# Designing a minibinder against a mosquito carboxypeptidase B-like protein

Target, a carboxypeptidase B-like protein from Anopheles cruzii (possibly a single domain of it): DYMWEFSSNACSDSYAGTAAFSELETQALNRVMQQYASSMVLYLAVHTYGDMILYPYGYAWPFIPVSNQAAHIALGEQARSAVSAVGGPLYVVGNSAEILYTATGCSDDYAAGVIGSRFAFTLELTGGGSTGFDLPASQIMAVASQTFQIFRTMANNA

Starting binder, 66 residues: VLDLFFVKDKLVVVDDGDEQTLRISNDVESVTMTVDDDPDDPDAWRLTMTVRFGGETFTQSDRIPK

The predicted pose of the binder on its target:
């Protein structure tokens, strides 16, 4: 049962690190994941940008539901609500292959499917419609606060 | 890219080597996440997010139950 080969190449599109860099980081990340495999309840791969909370599995289309998809949706919607409550945008909660694109070797798919984490998401944070990164100071703090609400909400309710 | 693990009785932040910062804006100098035991609650972690921008530091923290 090999549906996972942990590789940054498939997930290292325009937002990810280079293949050489990602392979070393992937090996280190896998080592840590294996260390905590028996107790992991939530894994977050945090990227910029897109206002998306993406749940597994993303390696195929039509997508294969993660075994506890309803629970993933519920937790993602709690995080979306927490962002809205502090004035942030409405994040899309959805399957990564459906909402974004198919990709193999992604760390959240690996965390859910191989490691056995109860929850796993890829987050694409608020960052940037036009350039992504020329926000004024008030928006930087607002986005940071919104991001913190995601982390806090998911950690509390996972 | 920042990878976070939340385990039953331990919160782990994984630094991916050369991209520790959540990229929010080109003008942001750093965004860091730390987790410690909460000094006032032995049954909680304290998750802290620190953003440096324009020479200023902005910090948010909250307790996460263990």
């Amino acid at each position: 049962d090999y549906m996972w080969e942990f590789s940054s190449n498939a997930c290292s599109d325009s937002y990810a690190g280079t293949a050489a860099f990602s392979e070393l980081e992937t090996q280190a990340l896998n080592r840590v994941m294996q260390q905590y495999a028996s107790s992991m309840v939530l894994y977050l791969a945090v990227h910029t940008y897109g206002d998306m909370i993406l749940y597994p599995y993303g390696y195929a289309w039509p997508f294969i539901p993660v075994s506890n998809q309803a629970a993933h949706i519920a937790l993602g919607e709690q995080a979306r609500s927490a962002v809205s409550a502090v004035g942030g945008p409405l994040y899309v909660v959805g399957n990564s292959a459906e909402i974004l694109y198919t990709a193999t070797g992604c760390s959240d798919d690996y965390a859910a499917g191989v490691i056995g984490s109860r929850f796993a998401f890829t987050l694409e944070l608020t960052g940037g419609g036009s350039t992504g990164f020329d926000l004024p100071a008030s928006q930087i703090m607002a986005v940071a606060s919104q991001t913190f609400q995601i982390f806090r909400t998911m950690a509390n309710n996972a | 890219v920042l990878d976070l693990f939340f385990v039953k009785d331990k919160l782990v932040v994984v630094d991916d080597g050369d991209e520790q910062t959540l990229r929010i804006s080109n003008d942001v100098e750093s965004v860091t996440m730390t987790v410690d035991d909460d000094p006032d609650d032995p049954d909680a972690w304290r998750l802290t997010m620190t953003v440096r921008f324009g020479g200023e530091t902005f910090t948010q923290s909250d307790r996460i139950p263990k």

In the starting model, the binder's first strand paired with the target's strand at Val41 to Val46, beside the helix carrying Leu29 and Tyr36. A binder loop spanning positions 22 to 28 reached the target's Leu135 and Ile140, and later strands covered the target helix bearing Phe148 and Arg152.

All structures and outcomes here were computed, with a prediction model's score standing in for any experiment. Each candidate was an edited copy of the template, the best design up to that point, and was judged against it.

## The first strand and the far end of the chain

L2Y+D16E+I24V was computed to be strongly unfavorable. In the template, Leu2 made a backbone hydrogen bond with the target's Val46, Asp16 lay near its like-charged Glu25, and Ile24 touched its Ile140, Val143 and Ala144. Glutamate kept the repelling charge and valine shortened a hydrophobic side chain, but the model could not place this binder reliably, and no single edit could be blamed.

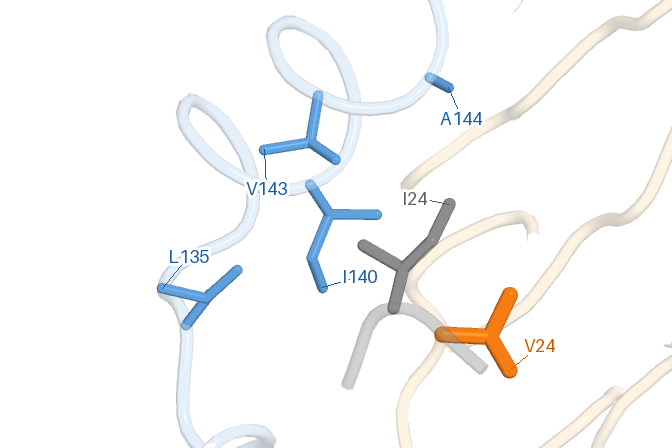
I24V, laid onto the earlier pose, near target Leu135, Ile140, Val143 and Ala144, with the old side chain gray, the new one orange and target residues blue. Here and below, any dashes link polar atoms that lie close in one sampled model; only those that persist from model to model count as bonds in the text.

P65S was predicted to improve binding and became the template. Pro65, on the fifth strand, had only grazed the target's Asn156, whereas serine made a backbone hydrogen bond to it. The binder's Arg63 also gained a backbone bond to the target's Arg152. Proline lacks an amide hydrogen and restricts the backbone, so replacing it may have let this strand settle against the helix.

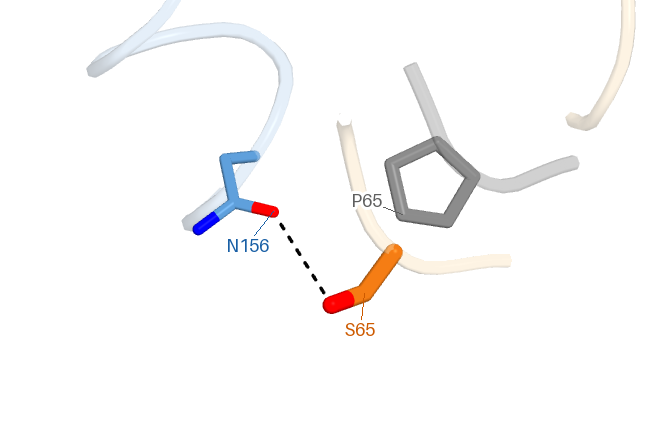
P65S beside target Asn156.

V7N left the score essentially unchanged and was not kept. Val7, on the first strand, had rested against the target's Tyr36 and Ser39. Asparagine gave up Tyr36 but hydrogen-bonded to Ser39, apparently an even trade.

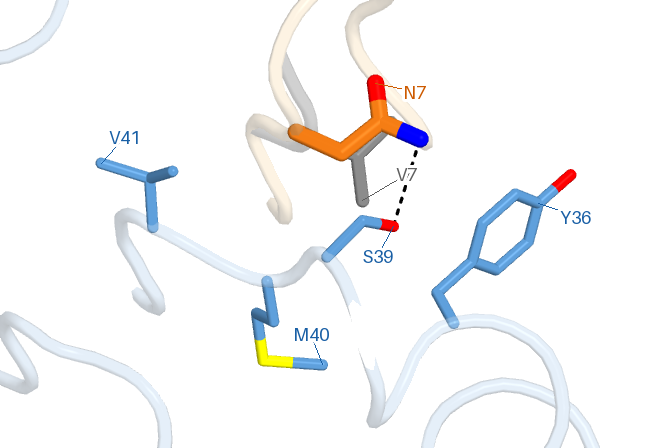
V7N with target Tyr36, Ser39, Met40 and Val41.

With S61V, the binder was far less likely to bind, by the model, and no dependable pose emerged. Ser61, on the fifth strand, had scarcely reached the target's Phe148, so its contacts did not explain the loss.

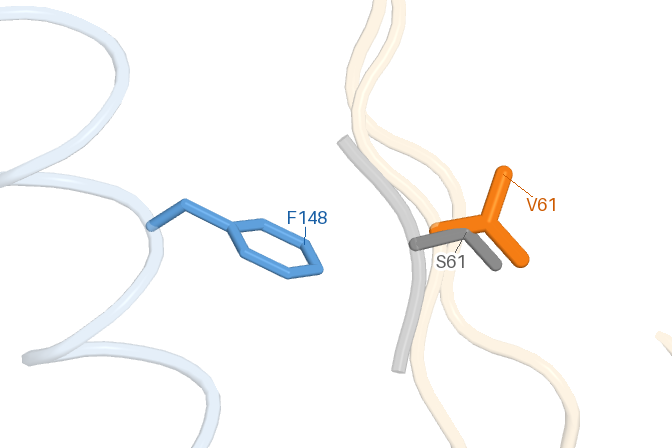
S61V near target Phe148.

L4W+M49V+R63E was far inferior by the score and left the binder's position uncertain. Leu4 had fitted against the target's Leu44 and Phe151, Met49 against its Ala144, Phe148 and Phe151, and Arg63 had bonded to its Arg152 through the backbone. Tryptophan may have crowded this hydrophobic patch, or valine underfilled it; the charge reversal was also untested alone.

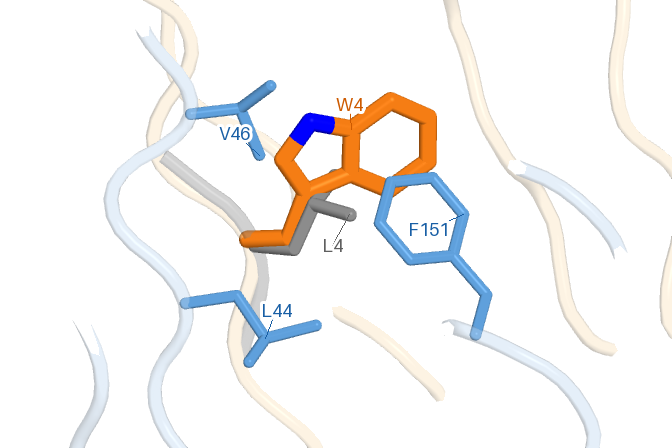
L4W among target Leu44, Val46 and Phe151.

## Side chains along the paired strand

D3H+V7M was computed to be favorable, and both edits entered the template. His3 preserved the aspartate's contact with the target's Leu29 and Tyr43, including the hydrogen bond to Tyr43. Met7 added the target's Met40 to valine's Tyr36 and Ser39 contacts. Longer hydrophobic reach or removing a charge beside Leu29 could each have helped.

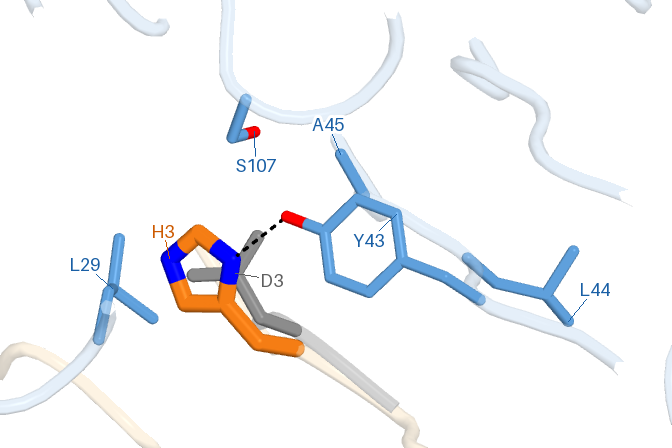
D3H with target Leu29, Tyr43, Leu44 and Ala45.

M7R+Q60R was predicted to impair binding. Arg7 hydrogen-bonded to the target's Ser39 but lost Met40. On the fifth strand, Arg60 kept glutamine's hydrogen bond to the target's Ser145 and its Phe148 contact, but no longer packed against the serine. Both edits put charge beside hydrophobic surface, a plausible cost.

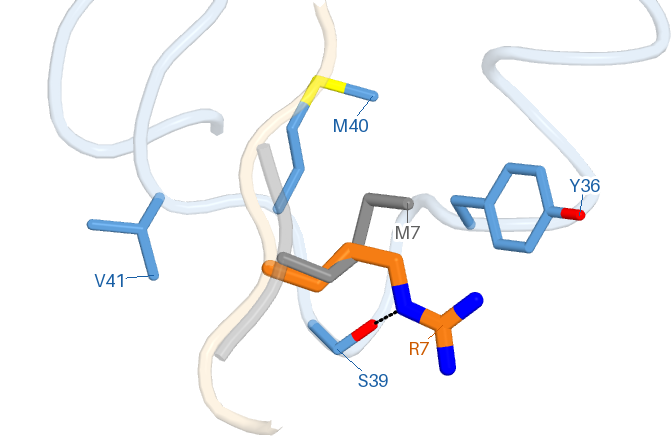
M7R with target Tyr36, Ser39, Met40 and Val41.

## The strand edge and the neighboring loop

F6Y+I24Q+V28T made binding much less likely, by the model, which found no trustworthy pose. Phe6 had lain on the target's Leu42 and Ala155, Ile24 on its Leu135, Val143 and Ala144, and Val28 on its Ile140. Each edit brought a polar group to a nonpolar contact, where shedding water was probably costly.

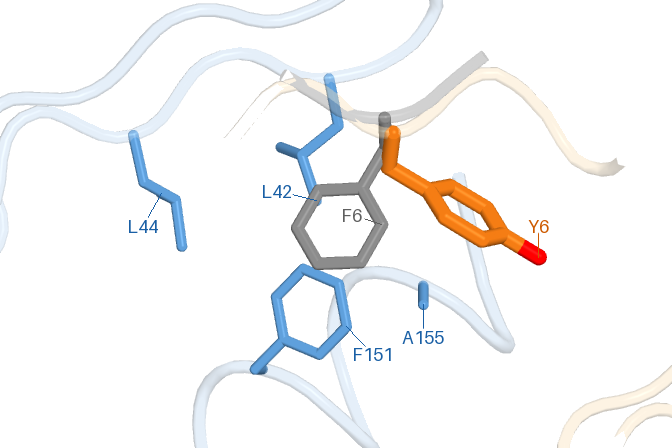
F6Y near target Leu42, Leu44, Phe151 and Ala155.

V1F+Q20Y was inferior by the score. At the binder's tip, Phe1 kept the target's His47 but exchanged Ala45 for Asp13 and Ser14. In the loop, Tyr20 only brushed the target's Phe133, against which glutamine had packed. Neither ring seemed to find a better hydrophobic partner.

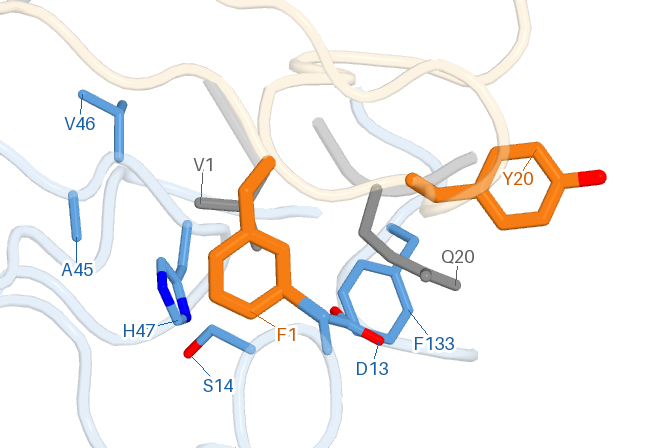
V1F and Q20Y with target Asp13, Ser14, Ala45, His47 and Phe133.

V1I+F5A+I24F was computed to be unfavorable. Ile1 retained only the target's His47. Phe5 had spanned the target's Leu29, Val32, Met33, Met40 and Tyr43, of which alanine reached just Met40. Phe24 found the target's Leu125 and Thr147 but lost the packing and backbone bond with Leu135. Either of the latter two losses might have mattered.

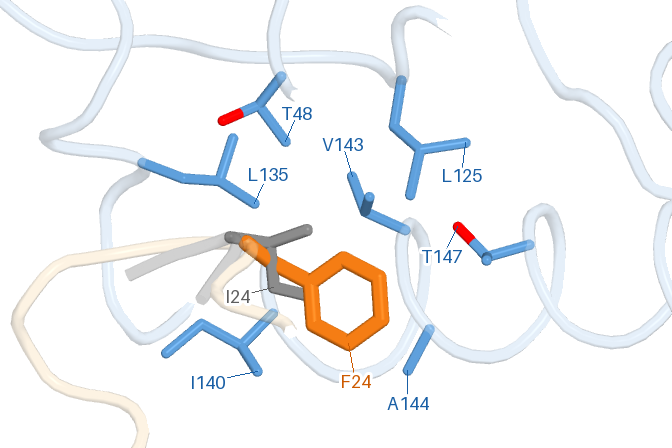
I24F among target Leu125, Leu135, Val143, Ala144 and Thr147.

I24V+S25N was predicted to impair binding severely. Val24 still touched the target's Leu135, but lost the backbone bond to it and fell short of Val143 and Ala144. Asn25 kept serine's hydrogen bond to the Leu135 backbone without its packing on Leu135 and Ile140. The loop appeared to need a closer fit than this pair offered.

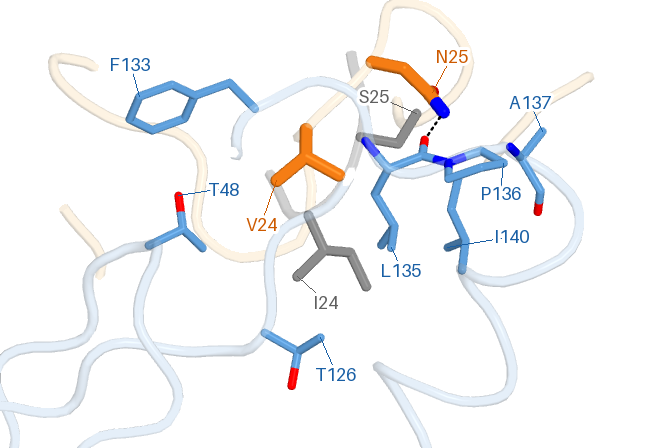
I24V and S25N near target Phe133, Leu135, Ala137 and Ile140.

## The faces of the target's helices

V51E+Q60A scored as greatly inferior. Val51, on the fourth strand, had just reached the target's Ala144, while Gln60 had bonded to its Ser145 and lain against Phe148. Neither replacement held a stable contact, and the binder's Leu47 and Arg63 both lost the target's Arg152. Glutamate might also have disturbed the binder's own hydrophobic packing.

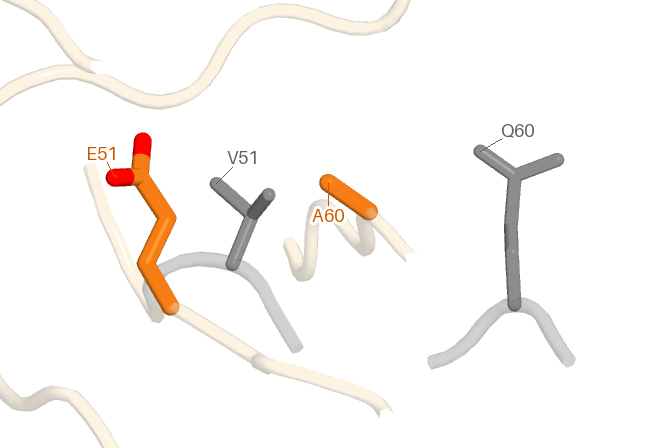
Q60A and V51E, with the old binder laid onto the new pose and no target residue near enough to draw.

K10Q made no appreciable difference to predicted binding, and the template stood. On the second strand, glutamine leaned on the target's Tyr36 as lysine had, suggesting that the positive charge was dispensable.

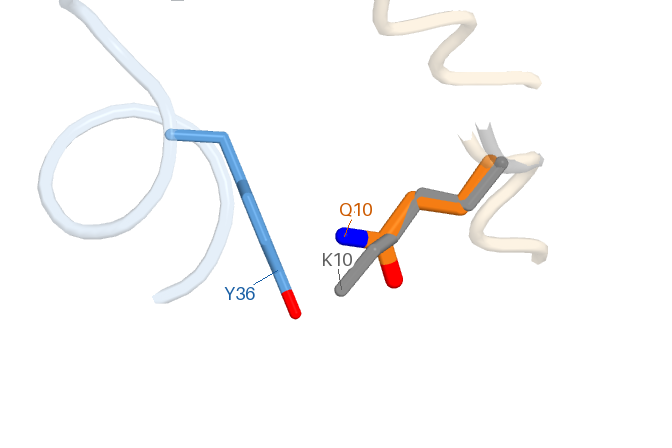
K10Q beside target Tyr36.

H3G+F6V+K8I was computed to be highly unfavorable. Gly3 lost the target's Leu29 and Tyr43 and instead made a backbone bond with Val46. Val6 lost its backbone bonds to the target's Val41 and Leu42 and moved onto Met40 and Tyr43. Ile8, replacing a barely engaged lysine, took over the target's Tyr36, Ser39 and Met40. With the binder's Leu4 also parted from the target's Leu44, the strand seemed to have slipped out of register.

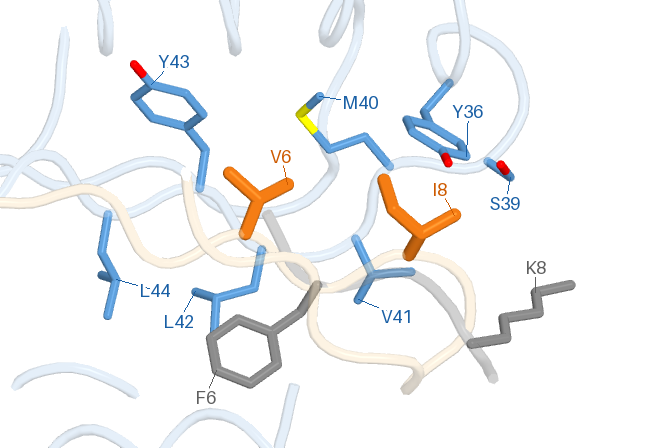
F6V and K8I along target Tyr36 and Ser39 to Leu44.

F5I+K10Q+T21P was superior by the score, and all three edits were carried forward. Ile5 kept the target's Val32, Met40 and Tyr43 while releasing Leu29 and Met33, and Gln10 drew back from Tyr36. Position 21 made no lasting contact as threonine or proline, but the binder's nearby Arg23 gained a backbone bond to the target's Thr48, and Ile24 reached its Leu125. Since K10Q alone had been neutral, isoleucine's preference for strands or proline's stiffening of the loop seemed likelier explanations.

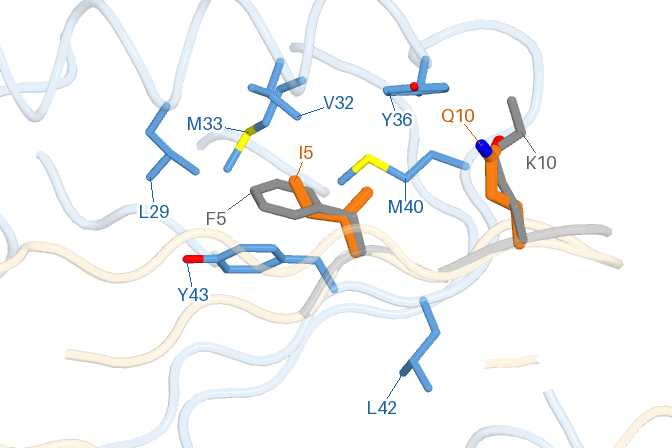
F5I and K10Q with target Leu29, Val32, Met33, Tyr36, Met40 and Tyr43.

## Hydrophobic patches across the site

After L4F+F53I, the model rated the binder much less likely to bind. Phe4 kept leucine's contacts with the target's Leu44, Val46 and Phe151, but the binder's Met49 lost Phe151. Ile53, on the fourth strand, held the target's Ile140 and lost Met141. The larger residue at position 4 may have displaced its neighbors, although the contacts only partly explained so large a drop.

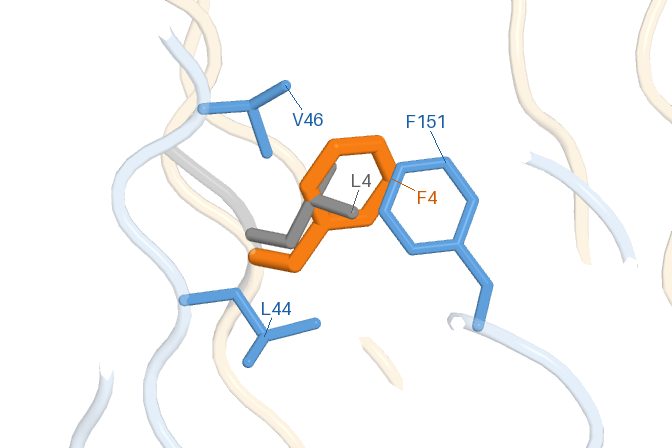
L4F against target Leu44, Val46 and Phe151.

D27L+V35L was predicted to improve binding and was adopted. Asp27, in the loop, had hardly touched the target's Ile140, whereas leucine packed against both Ala137 and Ile140. The binder's Ser65 lost one hydrogen bond to the target's Asn156. Replacing a charge with a nonpolar contact plausibly helped, though position 35, which had no steady target contact before or after, could have acted through the fold.

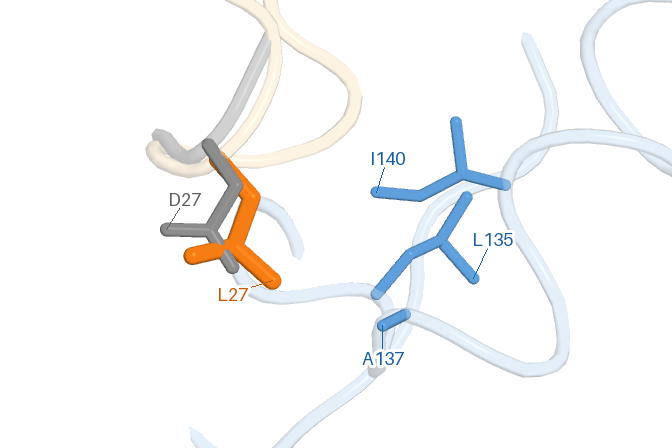
D27L with target Leu135, Ala137 and Ile140.

H3F+L47E was computed to be very unfavorable and yielded no reliable pose. Phenylalanine could not supply the side-chain hydrogen bonding that histidine offered the target's Tyr43. Leu47, on the fourth strand, had contacted the target's Phe148, Phe151 and Arg152; a carboxylate between those rings probably cost more than the arginine could repay.

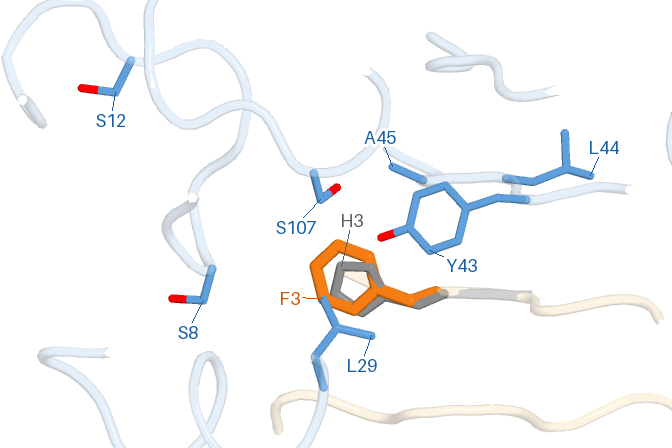
H3F near target Leu29, Tyr43, Leu44 and Ala45.

## What the target wants from a binder

The best design carried D3H+F5I+V7M+K10Q+T21P+D27L+V35L+P65S. It was far superior to the start by the score, with a confidently predicted interface.

Final sequence: VLHLIFMKDQLVVVDDGDEQPLRISNLVESVTMTLDDDPDDPDAWRLTMTVRFGGETFTQSDRISK

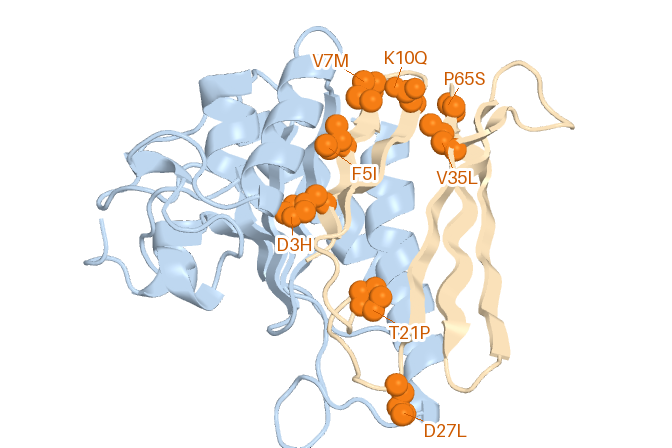
The final complex, with the target pale blue, the binder pale orange and the side chains changed from the start as orange spheres.

The predictions favored a first strand paired in register with the target's Val41 to Val46. Along it, they favored Leu4, Phe6, substantial hydrophobic side chains at positions 5 and 7, and a residue at position 3 able to hydrogen-bond to the target's Tyr43. In the binder's loop, Ile24, a small Ser25, Leu27 and Val28 suited the patch around the target's Leu135 and Ile140.

Along the target helix from Ile140 to Asn156, the model preferred nonpolar residues at binder positions 47, 49 and 53, with Gln60 bonded to the target's Ser145, Asp62 salt-bridged to its Arg152, and Ser65 in place of proline.

The predictions argued against aromatic residues at binder position 4, valine at 61, departures from Ile24, and polar or charged groups on the hydrophobic patches. Apart from S61V, those warnings came from combined edits, so each individual cause remained an inference.